# Substitutions in a minibinder against phospholipase C delta-3

The target is the PI-PLC Y-box domain of human 1-phosphatidylinositol 4,5-bisphosphate phosphodiesterase delta-3.

Target sequence: LSALAVYCHATRLRTLHPAPNAPQPCQVSSLSERKAKKLIREAGNSFVRHNARQLTRVYPLGLRMNSANYSPQEMWNSGCQLVALNFQTPGYEMDLNAGRFLVNGQCGYVLKPACLR

Starting minibinder: GRFRSAEEILRALRELRKVSPEDIENSSFQRQRHDKEREIQVTIVLIRLPGDPDYYTLAIEVRRSGKEDESVAKKLDEEDVVEFVREFLEKYAR

The predicted pose of the binder on its target:
């Protein structure tokens, strides 16, 4: 057995583009939905490249009164892997989420689209 | 529904090994289970990232109603992935 376990701890993402310290491969970037949308709008290609090299989590804003969800498809299309929704809130967004995990025979294997390569 | 951890993870590892080197950055195994009665959602992501061909990056997120999200991310070889997932899911299977 030749494998060596290497531990990566989740860290808070401070910045993606102006930061001088590049994210390391075993870190998890955690962004609010608002920050993620801003990065998609303003630096989408760089965000996609970041997500190809580091796990990225997006979470809903805590300020929503009715626990409404943002669109997860936009985040997946940018390469984010952990797209957290208010999972107790039924609706279109949760239906999209359920469908995503059915595509590969319910085993959860997801091949990124060619545009994210 | 409840995660069936070991056999599903082994299947995922075999599928990820089939991904060609040029596609390795773009492929991941993702699994999500939602126990509506307990209001618990578990998401597992297993991915190979550039620069570490002998290791997998595993992230597990547990979300429970009324509690802070718990998450862990580790870089592990194939055997350690299976063991870690088994141990982690036993913690939340009850």
């Amino acid at each position: 057995l030749s494998a060596l376990a290497v531990y990566c701890h989740a860290t808070r993402l401070r910045t993606l583009h102006p930061a001088p310290n590049a994210p390391q491969p075993c870190q998890v970037s955690s962004l609010s939905e608002r920050k993620a949308k801003k990065l998609i709008r303003e630096a989408g290609n760089s965000f996609v490249r970041h997500n190809a090299r580091q796990l990225t989590r997006v979470y809903p804003l805590g300020l929503r009164m009715n626990s409404a969800n943002y669109s997860p498809q936009e985040m997946w299309n940018s390469g984010c892997q952990l797209v957290a929704l208010n999972f107790q809130t039924p609706g279109y967004e949760m239906d999209l989420n359920a469908g995503r995990f059915l595509v590969n025979g319910q085993c959860g294997y997801v091949l990124k689209p060619a545009c994210l390569r | 529904g409840r995660f069936r951890s070991a056999e599903e993870i082994l299947r995922a590892l075999r599928e990820l090994r089939k991904v060609s080197p040029e596609d390795i950055e773009n492929s991941s195994f993702q699994r999500q289970r939602h126990d509506k009665e307990r209001e618990i959602q578990v998401t597992i992501v297993l991915i190979r990232l550039p620069g570490d061909p002998d290791y997998y990056t595993l992230a597990i997120e547990v979300r429970r109603s009324g509690k802070e999200d718990e998450s862990v991310a580790k870089k592990l070889d194939e055997e350690d992935v299976v063991e870690f997932v088994r141990e982690f899911l036993e913690k939340y299977a009850r």

All structures and binding changes described here are computed predictions, not measurements.

## Trial 1: Lys74 to Val, Lys75 to Thr

Changing binder Lys74 to Val and Lys75 to Thr is predicted to weaken binding slightly. Both lysines, in strand 4, only graze the target, whereas Val74 rests on target Leu16 and Thr75 pairs backbones with target Ala19. However, the binder shifts and its Asn26 trades a backbone bond with target Lys112 for one with Val110, which may offset those gains. The starting sequence remains the working design.

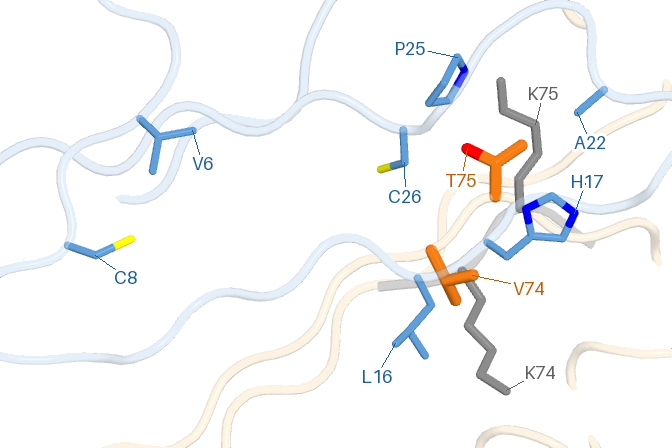
Lys74 to Val and Lys75 to Thr near target Cys8, Leu16 and Cys26, with old side chains gray, new ones orange and target residues blue. Dashes in these pictures mark polar contacts in a single prediction; the description keeps to bonds found in a majority of the models.

## Trial 2: Ser28 to Thr, Tyr55 to Trp, Glu61 to Leu

Together, Ser28 to Thr, Tyr55 to Trp and Glu61 to Leu are computed to be unfavorable and are dropped. Trp55 gains target Pro23, but Leu61 lies against target Arg57 without the glutamate's salt bridge. The backbone bond of binder residue 28 also moves from target Val110 to Gly108. Either the lost charge pair or the altered strand pairing could be responsible.

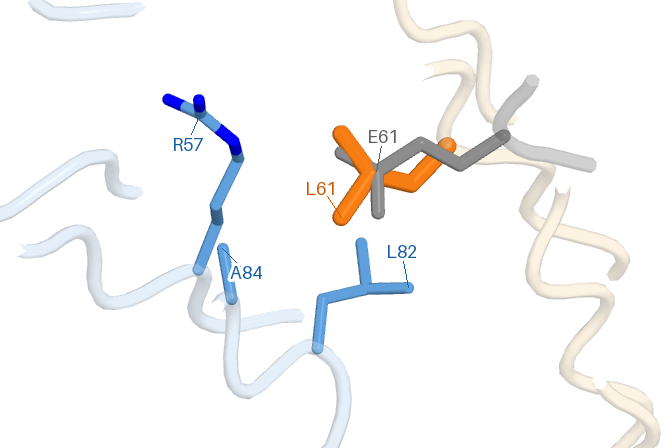
Glu61 to Leu beside target Arg57, Leu82 and Ala84.

## Trial 3: Ser28 to Gln, Lys75 to Pro

Ser28 to Gln with Lys75 to Pro is predicted to be neutral. Gln28 keeps the backbone bond to target Val110 and adds packing there, while Pro75 meets target Thr15 and Cys26. Losses elsewhere, including binder Glu15's contact with target Tyr109, may cancel these gains. Neither substitution is kept.

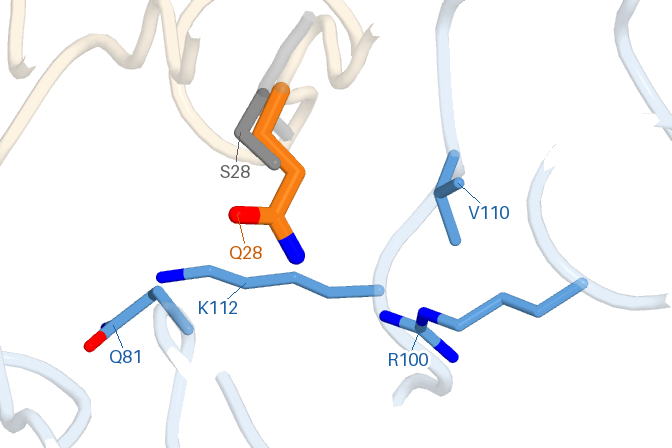
Ser28 to Gln near target Val110 and Lys112.

## Trial 4: Asn26 to Ala, Asp77 to Lys

Asn26 to Ala and Asp77 to Lys are expected neither to help nor to hurt, so the working design stands. Ala26 stops packing against target Lys112 but retains their backbone bond and its contact with target Arg117, suggesting that the asparagine side chain is dispensable. Binder residue 77 has no lasting target contact with either charge.

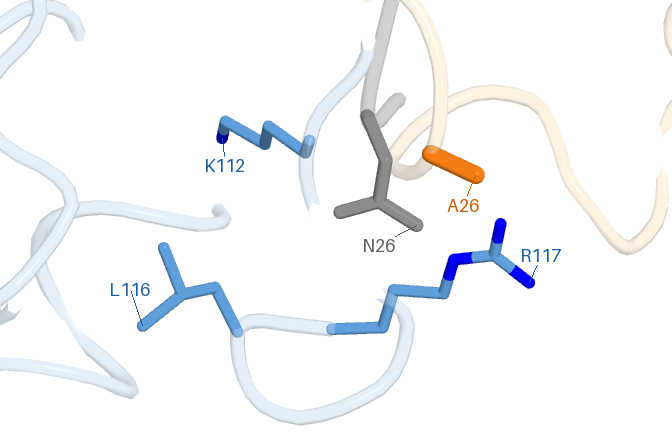
Asn26 to Ala beside target Lys112, Leu116 and Arg117.

## Trial 5: Glu39 to Gly, Ser65 to Ile, Ser71 to Leu

The combination of Glu39 to Gly, Ser65 to Ile and Ser71 to Leu is predicted to strengthen binding and becomes the working design. Leu71 settles against target Val28 and Leu82, where serine had no steady partner. Ile65 exchanges a hydrogen bond to target Gln88 for packing on target Phe87, and Gly39 stays peripheral. Covering nonpolar surface plausibly explains the gain, though no single substitution can be credited.

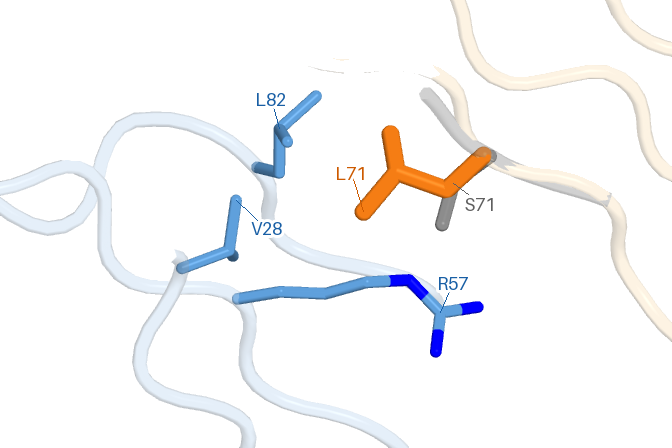
Ser71 to Leu near target Val28, Arg57 and Leu82, with the old binder laid onto the new pose.

## Trial 6: Arg4 to Val, Lys74 to Phe

Little change is predicted for Arg4 to Val with Lys74 to Phe, and both are set aside. Binder residue 4 stays out of the interface. The Phe74 ring lies against target Pro18, Gln24 and Pro25, a fuller contact than lysine's, but the shifted binder loses the backbone bond from Ser28 to target Val110, perhaps an even trade.

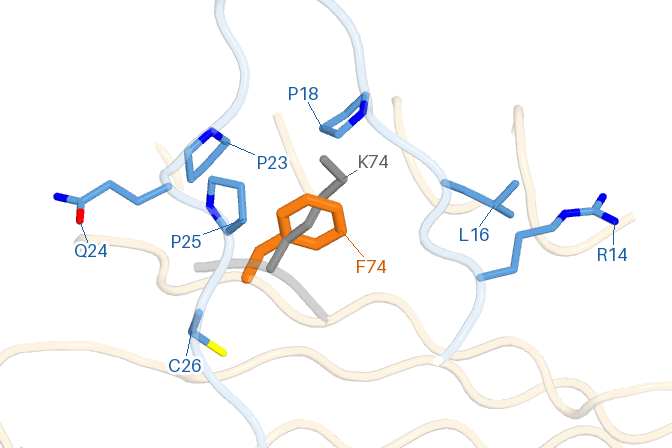
Lys74 to Phe among target Pro18, Gln24 and Pro25.

## Trial 7: Arg31 to Met, Tyr92 to Glu

Arg31 to Met and Tyr92 to Glu are computed to be neutral as a pair and are not retained. Met31 gives up arginine's hydrogen bond to the backbone of target Gln106 and leans on target Cys107 instead. Glu92 only brushes target Leu1 and Leu4, while binder Thr57 loses target Leu55 as the pose moves.

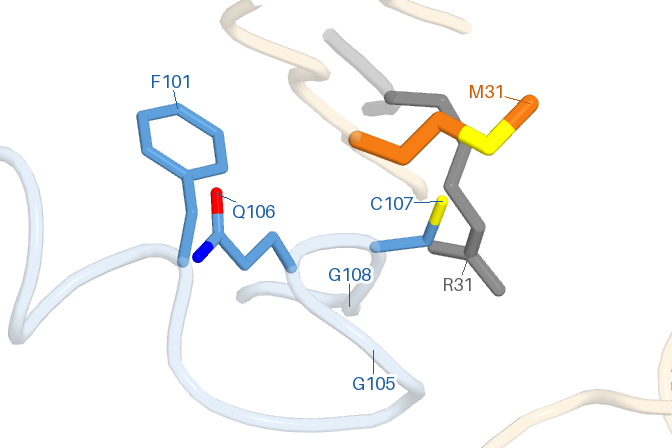
Arg31 to Met near target Gln106, Cys107 and Gly108.

## Trial 8: Ile47 to Arg, Lys74 to Val

Ile47 to Arg with Lys74 to Val is expected to help slightly, and both enter the working design. The old side chains hardly reach the target. The longer Arg47 hydrogen-bonds to the backbone of target Ala52, and Val74 fits against target Pro23 and Gln24. Binder Leu76 and Phe84 also close on that proline. Val74 has a different partner in trial 1, so its role appears to depend on context.

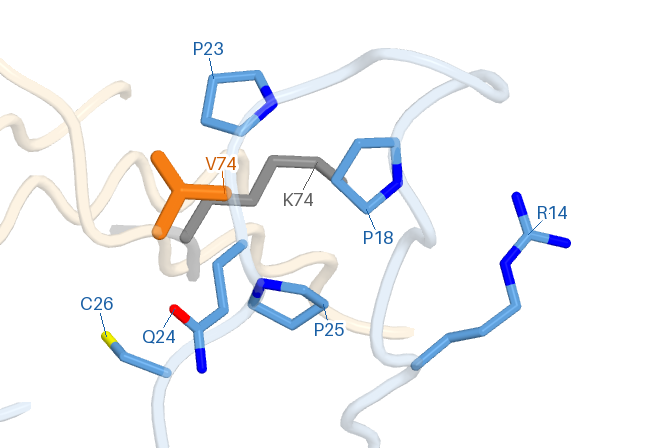
Lys74 to Val beside target Pro23 and Gln24.

## Trial 9: Ser27 to Tyr, Thr43 to Tyr, Arg63 to Phe

Introducing Ser27 to Tyr, Thr43 to Tyr and Arg63 to Phe is predicted to be deleterious. Tyr27 gains packing on target Val110, and Tyr43 extends to target Val83 and Phe101. Phe63 still covers target Ala84 and Phe87 and removes a positive charge near target Arg57, but cannot supply arginine's hydrogen bond to the backbone of target Leu85. That loss may contribute, as may binder Leu71's departure from target Val28. The working design is unchanged.

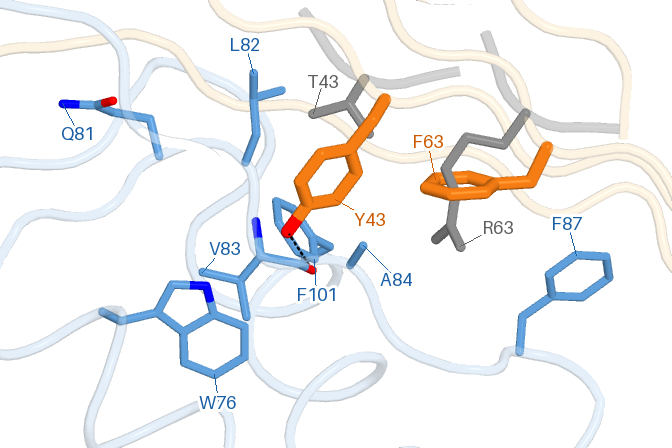
Arg63 to Phe and Thr43 to Tyr near target Leu82, Val83, Ala84 and Phe87.

## Trial 10: Arg31 to Met, Asp77 to Lys

Paired, Arg31 to Met and Asp77 to Lys are computed to be favorable and are carried forward. Met31 again trades target Gln106 for Cys107, a suitable partner for a nonpolar side chain, while Lys77 makes no steady contact. Binder Glu8, Gln30 and Arg47 gain packing on target Cys107, Gln81 and Leu55, respectively. Each substitution appeared earlier in a neutral pair, so the benefit may depend on the surrounding sequence.

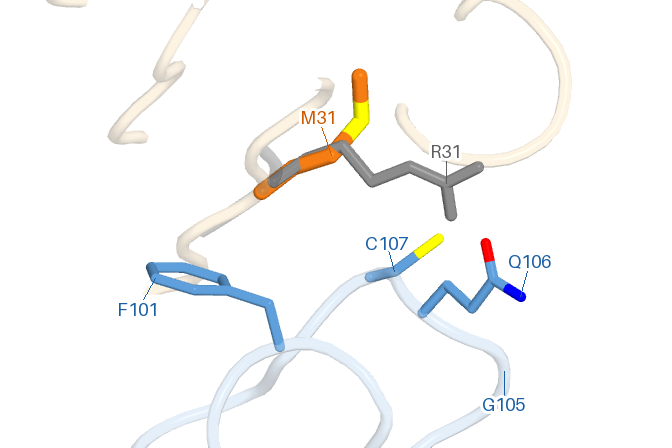
Arg31 to Met beside target Phe101, Gln106 and Cys107.

## Trial 11: Glu15 to Tyr, Arg63 to Thr, Asp69 to Asn

Glu15 to Tyr, Arg63 to Thr and Asp69 to Asn are together expected to hurt and are discarded. Tyr15 gains packing on target Tyr109 and Leu111, but the short Thr63 loses target Ala84 and the bond to target Leu85. Uncharged Asn69 forfeits both the salt bridge to target Arg57 and the backbone bond to target Arg14. These polar losses probably outweigh the new aromatic contact.

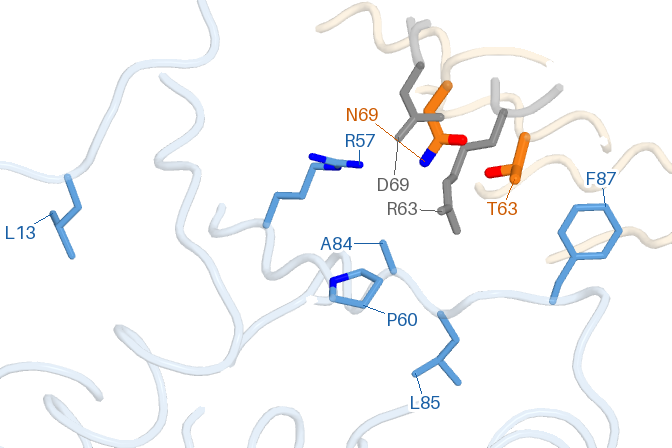
Arg63 to Thr and Asp69 to Asn near target Arg57, Leu85 and Phe87.

## Trial 12: Ser27 to Val, Ala73 to Trp

With Ser27 to Val and Ala73 to Trp, binding is predicted to weaken, and neither is adopted. Val27 gains packing on target Tyr109. Trp73 spreads over target Gln24, Gln27, Val28 and Leu55 but lacks alanine's backbone bond to target Cys26. Binder Arg47 and Thr57 both lose target Leu55, suggesting that the bulky ring displaces existing contacts.

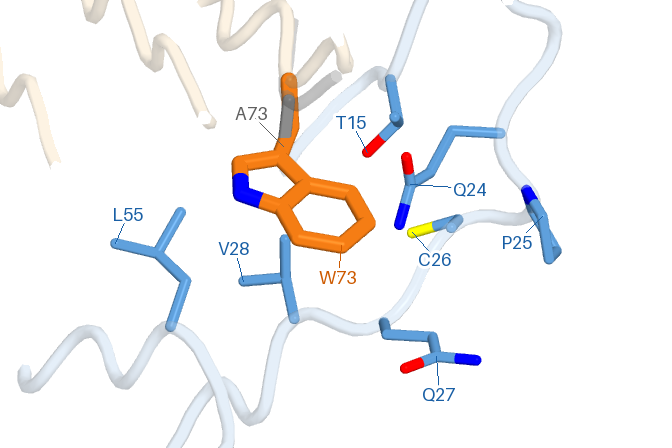
Ala73 to Trp among target Gln24, Cys26, Val28 and Leu55.

## Trial 13: Thr57 to Val, Leu71 to Gln

Thr57 to Val with Leu71 to Gln is computed to be unfavorable, leaving the working design as it is. Val57 keeps target Leu55 and adds target Pro25. Gln71 moves to target Cys8 and Arg57, abandoning leucine's packing on target Leu13 and Val28 and its backbone bonds to target Arg14 and Leu16. A polar side chain seems ill suited to that nonpolar patch, consistent with trial 5.

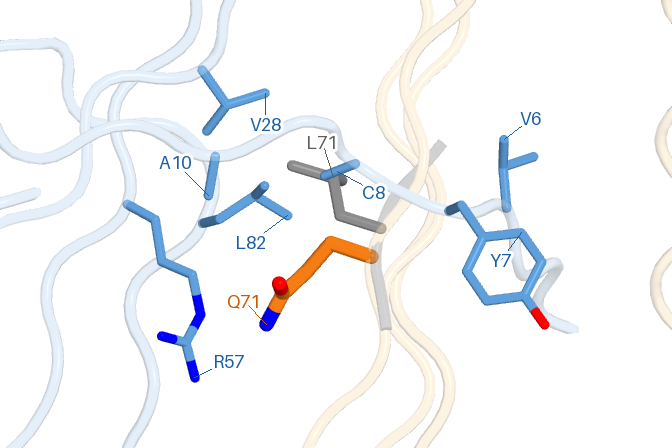
Leu71 to Gln near target Cys8, Val28 and Arg57.

## Trial 14: Gln41 to Asn, Lys75 to Thr

Gln41 to Asn and Lys75 to Thr leave predicted binding about the same and are not kept. The shorter Asn41 still reaches target Phe87, and Thr75 preserves the backbone bond to target Gln24, an interaction that needs no lysine side chain.

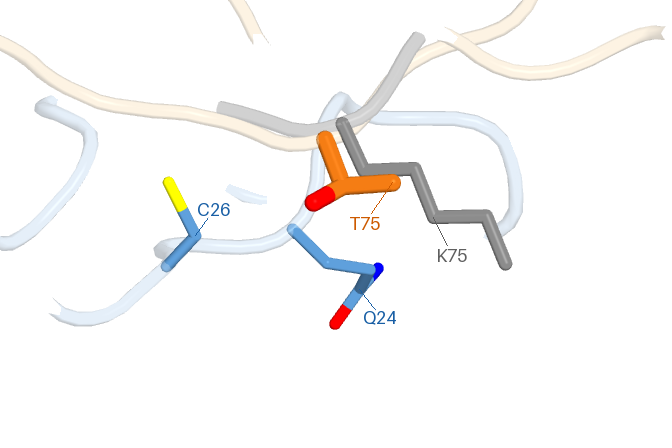
Lys75 to Thr beside target Gln24 and Cys26.

## Trial 15: Gln41 to Met, Leu76 to Val

The pair Gln41 to Met and Leu76 to Val is predicted to be neutral and is passed over. Methionine contacts target Phe87 just as glutamine and asparagine do, so binder position 41 appears tolerant. Val76 touches target Leu4 instead of Pro23 as the binder shifts, with no evident net cost.

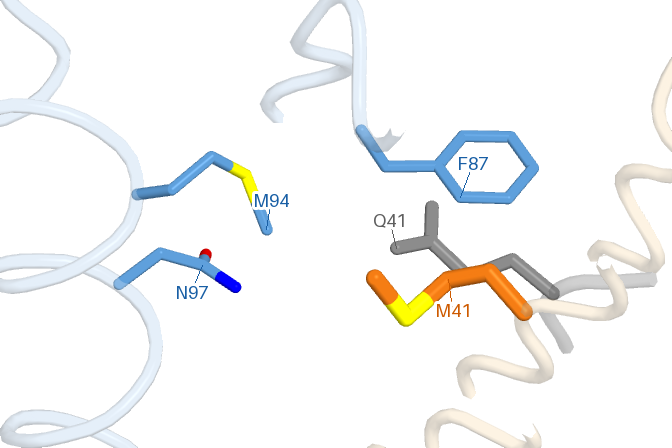
Gln41 to Met near target Phe87, Met94 and Asn97.

## Trial 16: Ser27 to Ala, Glu68 to Pro

Ser27 to Ala and Glu68 to Pro are expected to make little difference, and the working design stands. Before and after, binder residue 27 only skims the region of target Leu111, and residue 68 that of target Arg12, so there is probably little to lose.

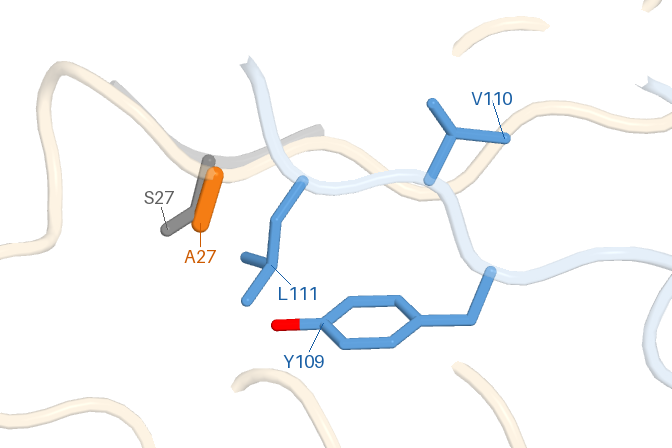
Ser27 to Ala beside target Tyr109, Val110 and Leu111.

## Trial 17: Arg11 to Tyr, Thr57 to Trp

Arg11 to Tyr with Thr57 to Trp is computed to be neutral and is not adopted. Tyr11 hydrogen-bonds to target Asn104, which arginine only grazes. Trp57 keeps target Leu55 and adds target Cys26, Arg53 and Gln54. The contacts do not explain why these additions bring no gain.

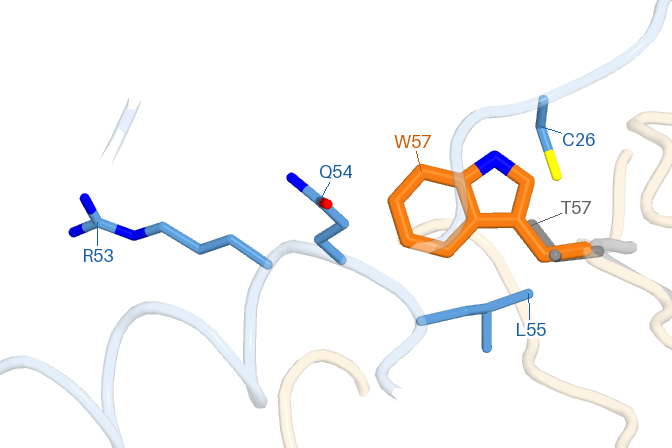
Thr57 to Trp among target Cys26, Arg53, Gln54 and Leu55.

## What the target wants from a binder

The best design is that of trial 10, predicted to bind far better than the start. It carries Arg31 to Met, Glu39 to Gly, Ile47 to Arg, Ser65 to Ile, Ser71 to Leu, Lys74 to Val and Asp77 to Lys, and its interface is modelled with confidence.

Final sequence: GRFRSAEEILRALRELRKVSPEDIENSSFQMQRHDKERGIQVTIVLRRLPGDPDYYTLAIEVRRIGKEDELVAVKLKEEDVVEFVREFLEKYAR

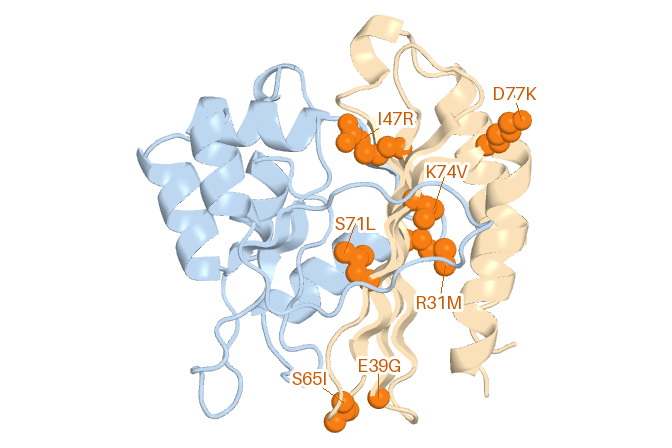
The final complex, with the target pale blue, the binder pale orange and side chains that differ from the start as orange spheres.

The predictions favor a binder that pairs backbones with the target in two places. Binder residues 26, 28 and 30 follow target Lys112, Val110 and Gly108, while residues 69, 71, 73 and 75 bond to target Arg14, Leu16, Cys26 and Gln24.

Around these bonds they favor moderately sized nonpolar side chains: Leu71 on target Leu13 and Val28, Ile65 on target Phe87 and, in this context, Val74 on target Pro23 and Met31 on target Cys107. They also favor acidic binder residues at 61 and 69 to meet target Arg57, and arginines at 47 and 63 to reach the target backbone at Ala52 and Leu85. Binder position 41 accepts several side chains.

The changes to avoid are neutralizing those acids, replacing Arg63, making position 71 polar and putting bulk at position 73, although each was tested only alongside other substitutions. Added aromatic contact brings no predicted gain in any combination tried, and often comes with the loss of an existing hydrogen bond or salt bridge.